A lysine juts from a helix of this target, a YCII-related domain-containing protein from Ignavibacteriota, with greasy side chains beside it and the edge of a β-strand nearby. Our binder is a nanobody. Every structure and every change in binding here comes from a computer model judging predicted interfaces, and none is measured.

Target: MHFIIIARDFKDEKALERRMAARTEHLKNADKLREEGKLVYAAALLNEEGKMAGSIMAVNFDSEAELNETWIKNEPYVLGKVWETVEINKAAPAPVTQDRK

Starting nanobody: QVQLQESGGGLVQAGGSLRLSCAASGSIRRILIMGWYRQAPGKQRELVAHSAIDHPPYYADSVKGRFTISRDNAKNTVYLQMNSLKPEDTAVYYCNAFLSTWSSRWRTYWGQGTQVTVSS

Predicted starting complex, target first:
Amino acid sequence: MHFIIIARDFKDEKALERRMAARTEHLKNADKLREEGKLVYAAALLNEEGKMAGSIMAVNFDSEAELNETWIKNEPYVLGKVWETVEINKAAPAPVTQDRK
Amino acid sequence: QVQLQESGGGLVQAGGSLRLSCAASGSIRRILIMGWYRQAPGKQRELVAHSAIDHPPYYADSVKGRFTISRDNAKNTVYLQMNSLKPEDTAVYYCNAFLSTWSSRWRTYWGQGTQVTVSS
Repeated sequence: MHFIIIARDFKDEKALERRMAARTEHLKNADKLREEGKLVYAAALLNEEGKMAGSIMAVNFDSEAELNETWIKNEPYVLGKVWETVEINKAAPAPVTQDRK
Repeated sequence: QVQLQESGGGLVQAGGSLRLSCAASGSIRRILIMGWYRQAPGKQRELVAHSAIDHPPYYADSVKGRFTISRDNAKNTVYLQMNSLKPEDTAVYYCNAFLSTWSSRWRTYWGQGTQVTVSS
């Protein structure tokens, strides 16, 4: 099942510092998801000043329950107080993105 | 509609103890993290401790060994046992939770705060 994750960072003065502190573990976790075939795409969302202020991730999991229990619960940006909100959206990939190989 | 209600703040002598409580109520589907922040006058709000499901508790270095966080998941309640209190622990203490309601959305919620004052 395909999901689009949209996360927004905290907006306090230390939020970017916390993101940088957790980034190595976040990227390591993302590499693991990629190796398991669960991560399709990821990007940092930038604010008007060009600084990282959120994340978008396209992922595959068998269910939202699995997504929450095996990923969100352990996500370094959740545990490190980087992400203030996380939207989880079921999604259907457009054919153009699936047919290009 | 989620509400976090703190209790247990007050005035205490240095070296004393207080126990804070915070109960979450409303349309709650799942709570992953409950914890405590504090804000002293003229200072930034700082994380004190949090309890995340299936992880060891986190403590700020300034409170390690003196404060203990615990959680009663059946009551959606988090506790902060504060021992060996110092004047520099004086602050408003805010409950915090990372939780989902019946939408597919995780959000951070805050309590309104409880005052802790430690006198010398």

Numbering runs sequentially along each chain, with no antibody scheme. The lysine is the target's Lys73. The nanobody's CDR1 and CDR2 lie over the helical surface around it, while CDR3 pairs with the strand from Glu84 to Ile88. Substitutions are always in the nanobody, and the residues they touch belong to the target unless stated. Each candidate is compared with the parent, the best design so far.

Q: Arg30 in CDR1 forms a salt bridge with Glu69, Asp54 in CDR2 forms one with Lys73, and Phe98 in CDR3 rests on Val78. What does R30D/D54G/F98W do?

A: It ranks lower. Trp98 reaches Ile72, Val78 and Val86 and hydrogen-bonds to the strand's backbone. Asp30 pairs with Lys73 but sits near the like-charged Glu69, Gly54 makes no lasting contact, and the binder's Leu32 leaves Ile72. The larger ring may disturb the fit, though no single substitution can be blamed.

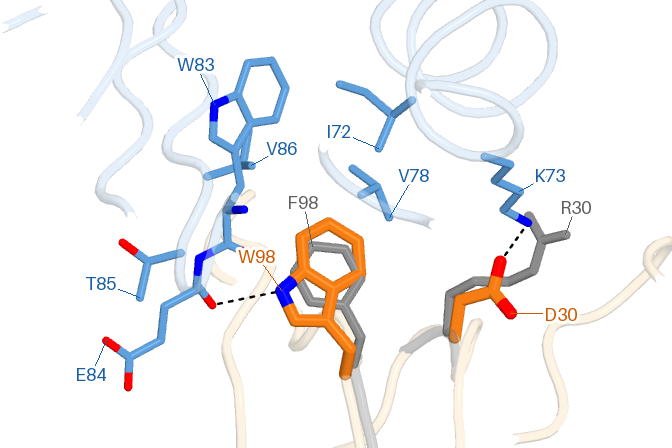
F98W and R30D near the target's Ile72, Lys73, Val78 and Val86, with old side chains gray, new ones orange and target residues blue. The close-ups each come from a single predicted structure, whose polar contacts are dashed; a bond that most other predictions lack is treated as absent in the text.

Q: Arg29 pairs with Glu64, Arg30 with Glu69 and Asp54 with Lys73, while Arg107 lies against Thr85. How does R29Y/R30G/D54L/R107K fare?

A: Predicted binding is weaker. Lys107 and Leu54 still touch their partners, but Tyr29 only grazes the target, Gly30 contributes no contact, and the binder's Trp106 loses its packing with Val86. Giving up these salt bridges with nothing in return probably costs.

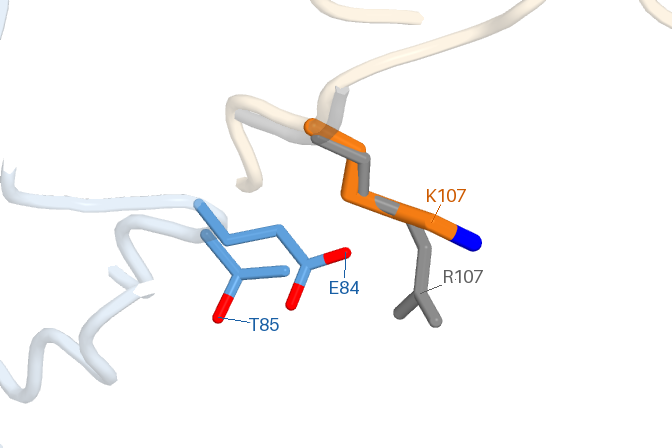
R107K beside the target's Glu84 and Thr85.

Q: Leu32 in CDR1 leans on Ile72 and Lys73, and Trp102 in CDR3 has no lasting contact. What about L32F/W102P?

A: This candidate ranks lower. Phe32 extends the packing to Val78 and Leu79, Pro102 stays clear of the target, and the binder's His55 stops packing against Asn74. The contacts do not clearly explain the drop.

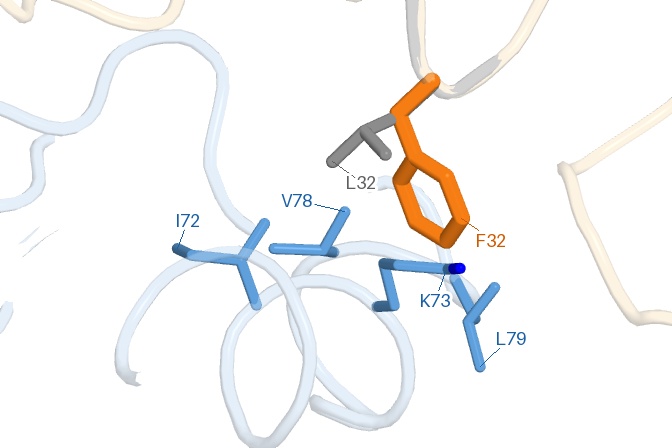
L32F among the target's Ile72, Lys73, Val78 and Leu79.

Q: Next to Leu32, Ile33 covers Val78 and Leu79, and Asn96 in CDR3 hydrogen-bonds to Lys81. What follows from L32M/I33R/N96Y?

A: Predicted binding is far weaker, and the model cannot place the nanobody reliably. One plausible cause is that arginine brings a charge to a greasy patch near the positive Lys81.

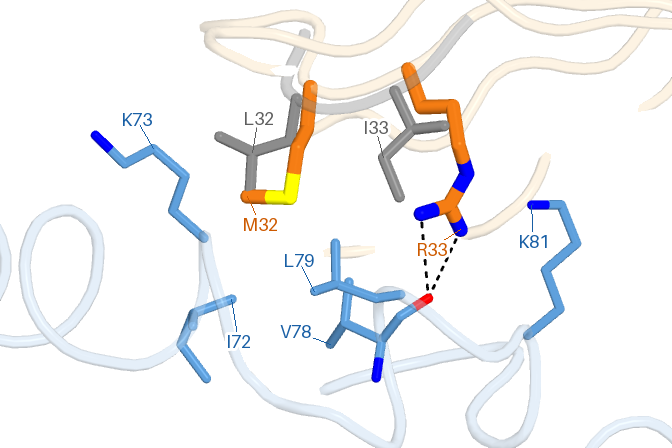
I33R and L32M near the target's Ile72, Val78, Leu79 and Lys81.

Q: Take Arg30, paired with Glu69, and Leu32, on Ile72 and Lys73. Where does R30K/L32W rank?

A: Far lower. Trp32 lies against Asn68 and Lys73 and misses Ile72. Lys30 finds no partner, and the binder's Arg29 loses Glu64. The bulky indole may push CDR1 out of position.

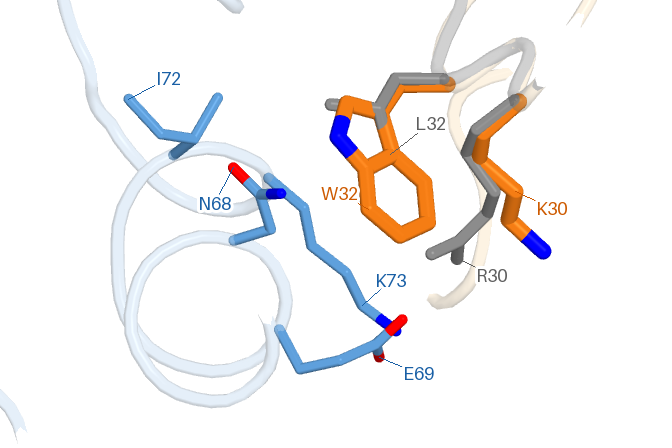
L32W and R30K by the target's Asn68, Glu69, Ile72 and Lys73.

Q: Asp54 pairs with Lys73. Thr108 in CDR3 touches Phe10 and hydrogen-bonds to the backbone of Glu84. What happens with D54S/T108L?

A: The ranking falls a long way. Ser54 only brushes Lys73, and Leu108 keeps Phe10 but loses the bonds to Glu84. The binder's Gln44 and Asn96 also lose hydrogen bonds. Leucine's side chain cannot hydrogen-bond, which may loosen this end of the strand pairing.

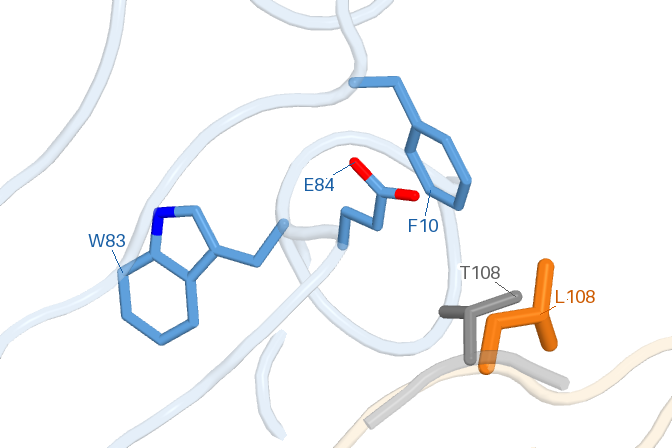
T108L beside the target's Phe10, Trp83 and Glu84.

Q: Asp54 holds Lys73, His55 contacts Asn74 and Leu79, and Asn96 bonds to Lys81. What is the effect of D54I/H55E/N96R?

A: Much weaker predicted binding, with no trustworthy placement. Arginine near Lys81 could be repelled, and glutamate may suit Leu79 poorly, but these are guesses.

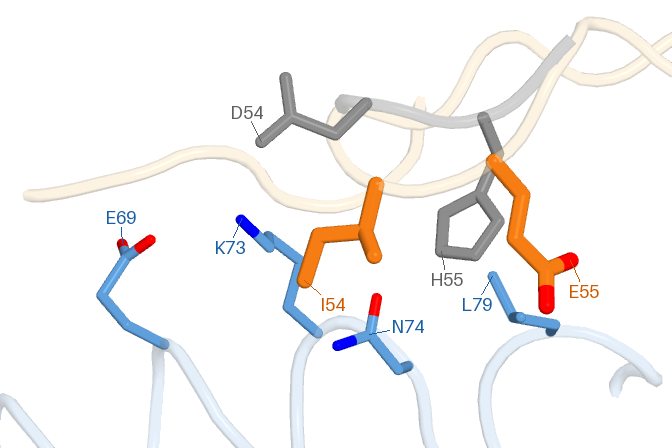
H55E and D54I, laid onto the parent's pose, near the target's Lys73, Asn74 and Leu79.

Q: Ile33 sits on Val78 and Leu79, and Ile53 in CDR2 on Lys73. How does I33A/I53V compare?

A: It ranks far below the parent. Ala33 merely skims Lys81, and Val53 skims Lys73. The binder's His50 gains contacts with Leu79 and Lys81, but Arg29 loses Glu64. Alanine probably leaves too much of the hydrophobic patch uncovered.

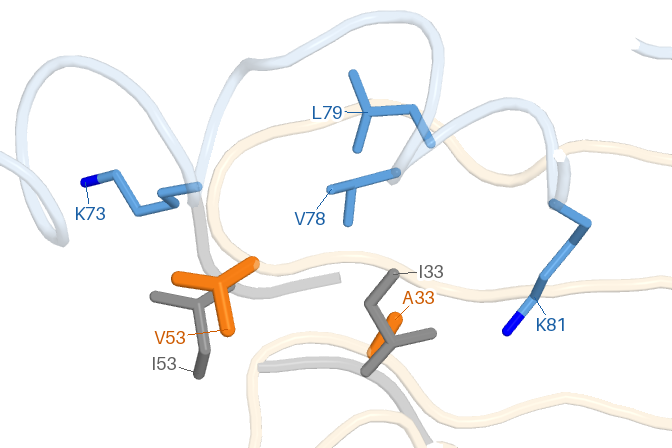
I33A and I53V near the target's Lys73, Val78, Leu79 and Lys81.

Q: Arg30 pairs with Glu69 and Phe98 touches Val78. Ser104 in CDR3 bonds to Glu64 and, backbone to backbone, to Ile88. What of R30K/F98Y/S104Y?

A: Predicted binding weakens. Lys30 and Tyr98 preserve the old contacts, while Tyr104 lies against Glu64 without the serine's hydrogen bonds. Contacts around Lys81 also rearrange. A large ring may fit badly at this end of the strand.

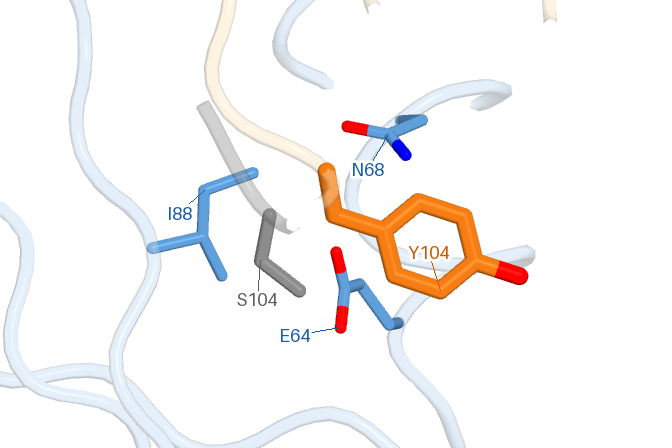
S104Y near the target's Glu64, Asn68 and Ile88.

Q: Ile33 covers Val78 and Leu79, and Arg105 pairs with Glu87. Trp106 nestles among Asn68, Ile72 and Val86, bonding to Asn68 and the backbone of Val86. What does I33W/R105Y/W106Q give?

A: A far lower rank and no dependable model of the complex. Glutamine probably cannot fill the tryptophan's place between helix and strand, and Trp33 may add crowding.

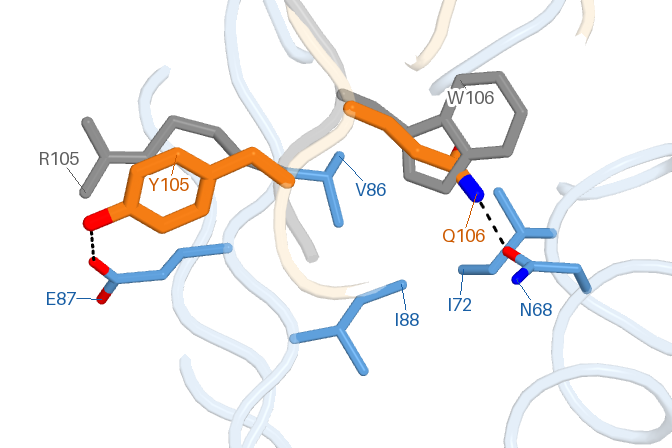
W106Q and R105Y by the target's Asn68, Ile72, Val86 and Glu87.

Q: Arg30 pairs with Glu69, Leu32 touches Ile72 and Lys73, Ile53 touches Lys73, and Arg105 pairs with Glu87. How does R30D/L32F/I53D/R105T do?

A: It ranks higher and becomes the parent. Asp30, though close to Glu69, takes over the Lys73 salt bridge from the binder's Asp54. Phe32 spreads across Lys73, Val78 and Leu79, and the binder's Trp106 now reaches Lys73 too. Asp53 makes no lasting contact, and Thr105 hardly meets the strand. A better grip around Lys73 may explain the gain, but R30D and L32F each appeared in a lower-ranked candidate, so the combination seems to matter.

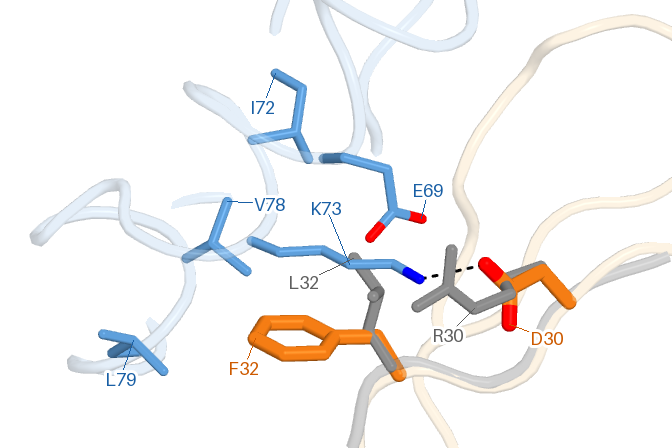
L32F and R30D near the target's Glu69, Lys73, Val78 and Leu79.

Q: Neither Thr101 nor Trp102 in CDR3 holds a contact with the target. What comes of T101L/W102P?

A: Predicted binding is stronger, and both substitutions are carried forward. Neither new residue engages the target. The binder's His50 replaces Asn96 in bonding to Lys81, Ile33 leaves Val78, and Ser104 loses its bond to Ile88. These contacts do not account for the gain. Proline may favor a useful loop shape, although W102P brought no overall gain alongside L32F earlier.

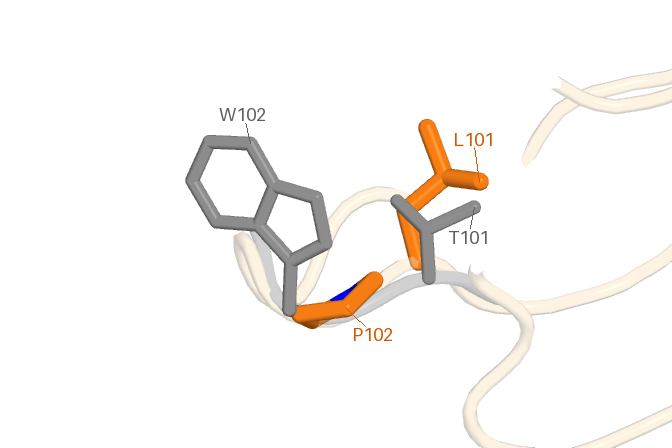
T101L and W102P, with no target residue close enough to draw.

Q: Phe32 covers Lys73, Val78 and Leu79, Arg107 touches Thr85, and Thr108 meets Phe10 and bonds to Glu84. What about F32W/R107T/T108K?

A: The candidate ranks far lower, and its position on the target is uncertain. Tryptophan at 32 again accompanies a large drop, suggesting a size limit, though Lys108 could also upset the strand pairing.

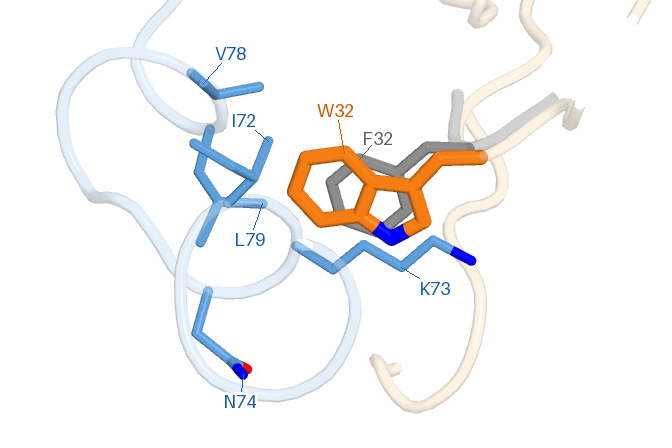
F32W among the target's Ile72, Lys73, Val78 and Leu79.

Q: Asp30 pairs with Lys73, Phe32 and Phe98 both touch Val78, and Asn96 now only grazes Lys81. What results from D30S/F32Y/N96Y/F98S?

A: Predicted binding drops sharply, with no convincing arrangement of the two proteins. Removing the charge that meets Lys73 while making the cover over Val78 more polar probably undermines the center of the interface.

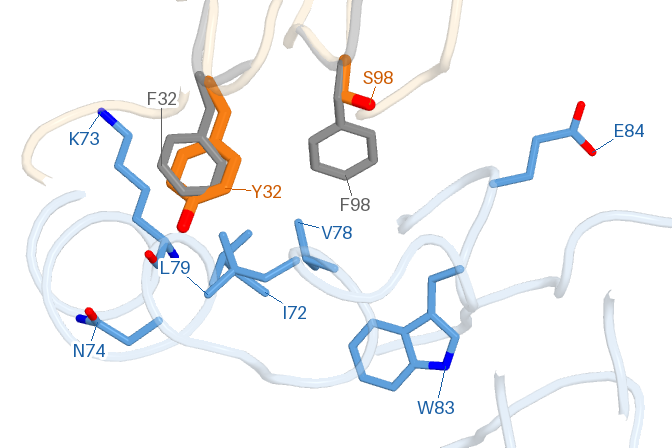
F32Y and F98S, laid onto the parent's pose, near the target's Ile72, Lys73, Val78 and Leu79.

Q: Asp54 and CDR3's Ser100 have no lasting contacts in this parent, while Thr108 touches Phe10 and bonds to Glu84. Where does D54G/S100L/T108N land?

A: It ranks higher, making it the new parent. Asn108 keeps Phe10 and the Glu84 bonds, Leu100 brushes Glu64 and Asn68, and Gly54 stays out of contact. The binder's Ser104 regains its bond to Ile88, while His50 loses its bond to Lys81. Fuller strand pairing may be the reason, and Asp54 probably has little to offer once Asp30 holds Lys73.

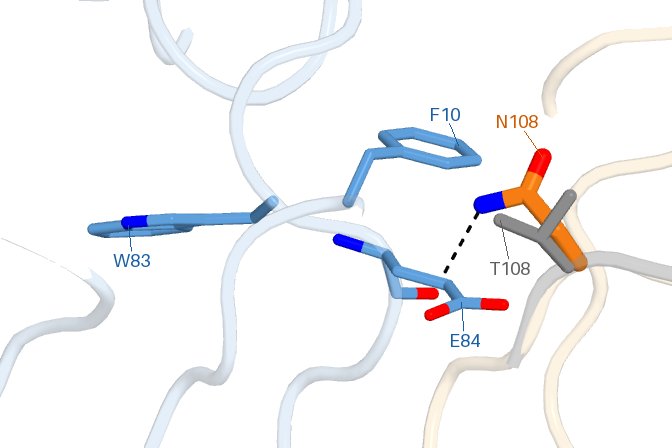
T108N beside the target's Phe10, Trp83 and Glu84.

Q: Asp30 pairs with Lys73, Ala52 in CDR2 lightly touches Leu79, and Leu100 brushes Glu64 and Asn68. What does D30E/A52S/L100P do?

A: Predicted binding is weaker. Glu30 and Ser52 keep the old contacts, but Pro100 has none. Despite a few gains elsewhere, the binder's Arg29 loses Glu64, Arg107 leaves Thr85, and Asn108 loses its backbone-to-backbone bond with Glu84. Proline here may bend CDR3 away from the strand.

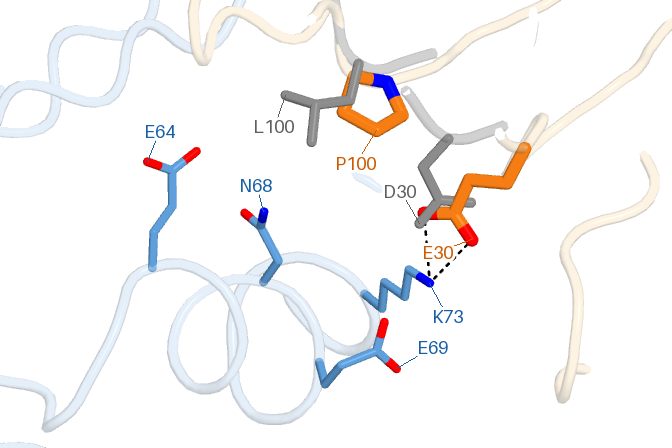
D30E and L100P near the target's Glu64, Asn68, Glu69 and Lys73.

The best design therefore carries R30D/L32F/I53D/D54G/S100L/T101L/W102P/R105T/T108N. It ranks far higher than the start, and its interface is predicted with confidence.

Final nanobody: QVQLQESGGGLVQAGGSLRLSCAASGSIRDIFIMGWYRQAPGKQRELVAHSADGHPPYYADSVKGRFTISRDNAKNTVYLQMNSLKPEDTAVYYCNAFLLLPSSTWRNYWGQGTQVTVSS

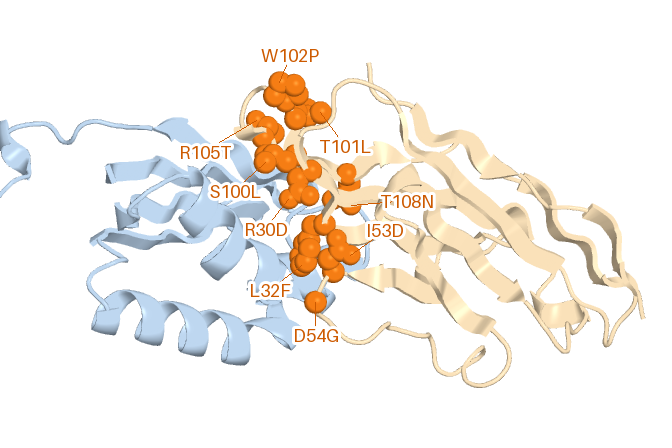
The final complex, with the target pale blue, the binder pale orange and side chains that differ from the start as orange spheres.

So what does this target want? Substitutions always came in groups, so each lesson is an inference. On the helical side, the predictions favor a positive binder residue at 29 for the target's Glu64, an aspartate at 30 for Lys73, and phenylalanines at 32 and 98 over the patch around Val78. His55 adds contact with Lys73 and Leu79.

Along the strand, they favor a CDR3 that pairs backbone to backbone with Glu84, Val86 and Ile88. That means a small hydrogen-bonding residue at 104, tryptophan at 106 between helix and strand, and a compact polar residue at 108. The starting salt bridges to Glu69 and Glu87 appear dispensable.

The predictions argue against tryptophan at 32, long or bulky residues at 96, replacing Ile33 even though its direct contacts fade, and anything that loosens the strand pairing.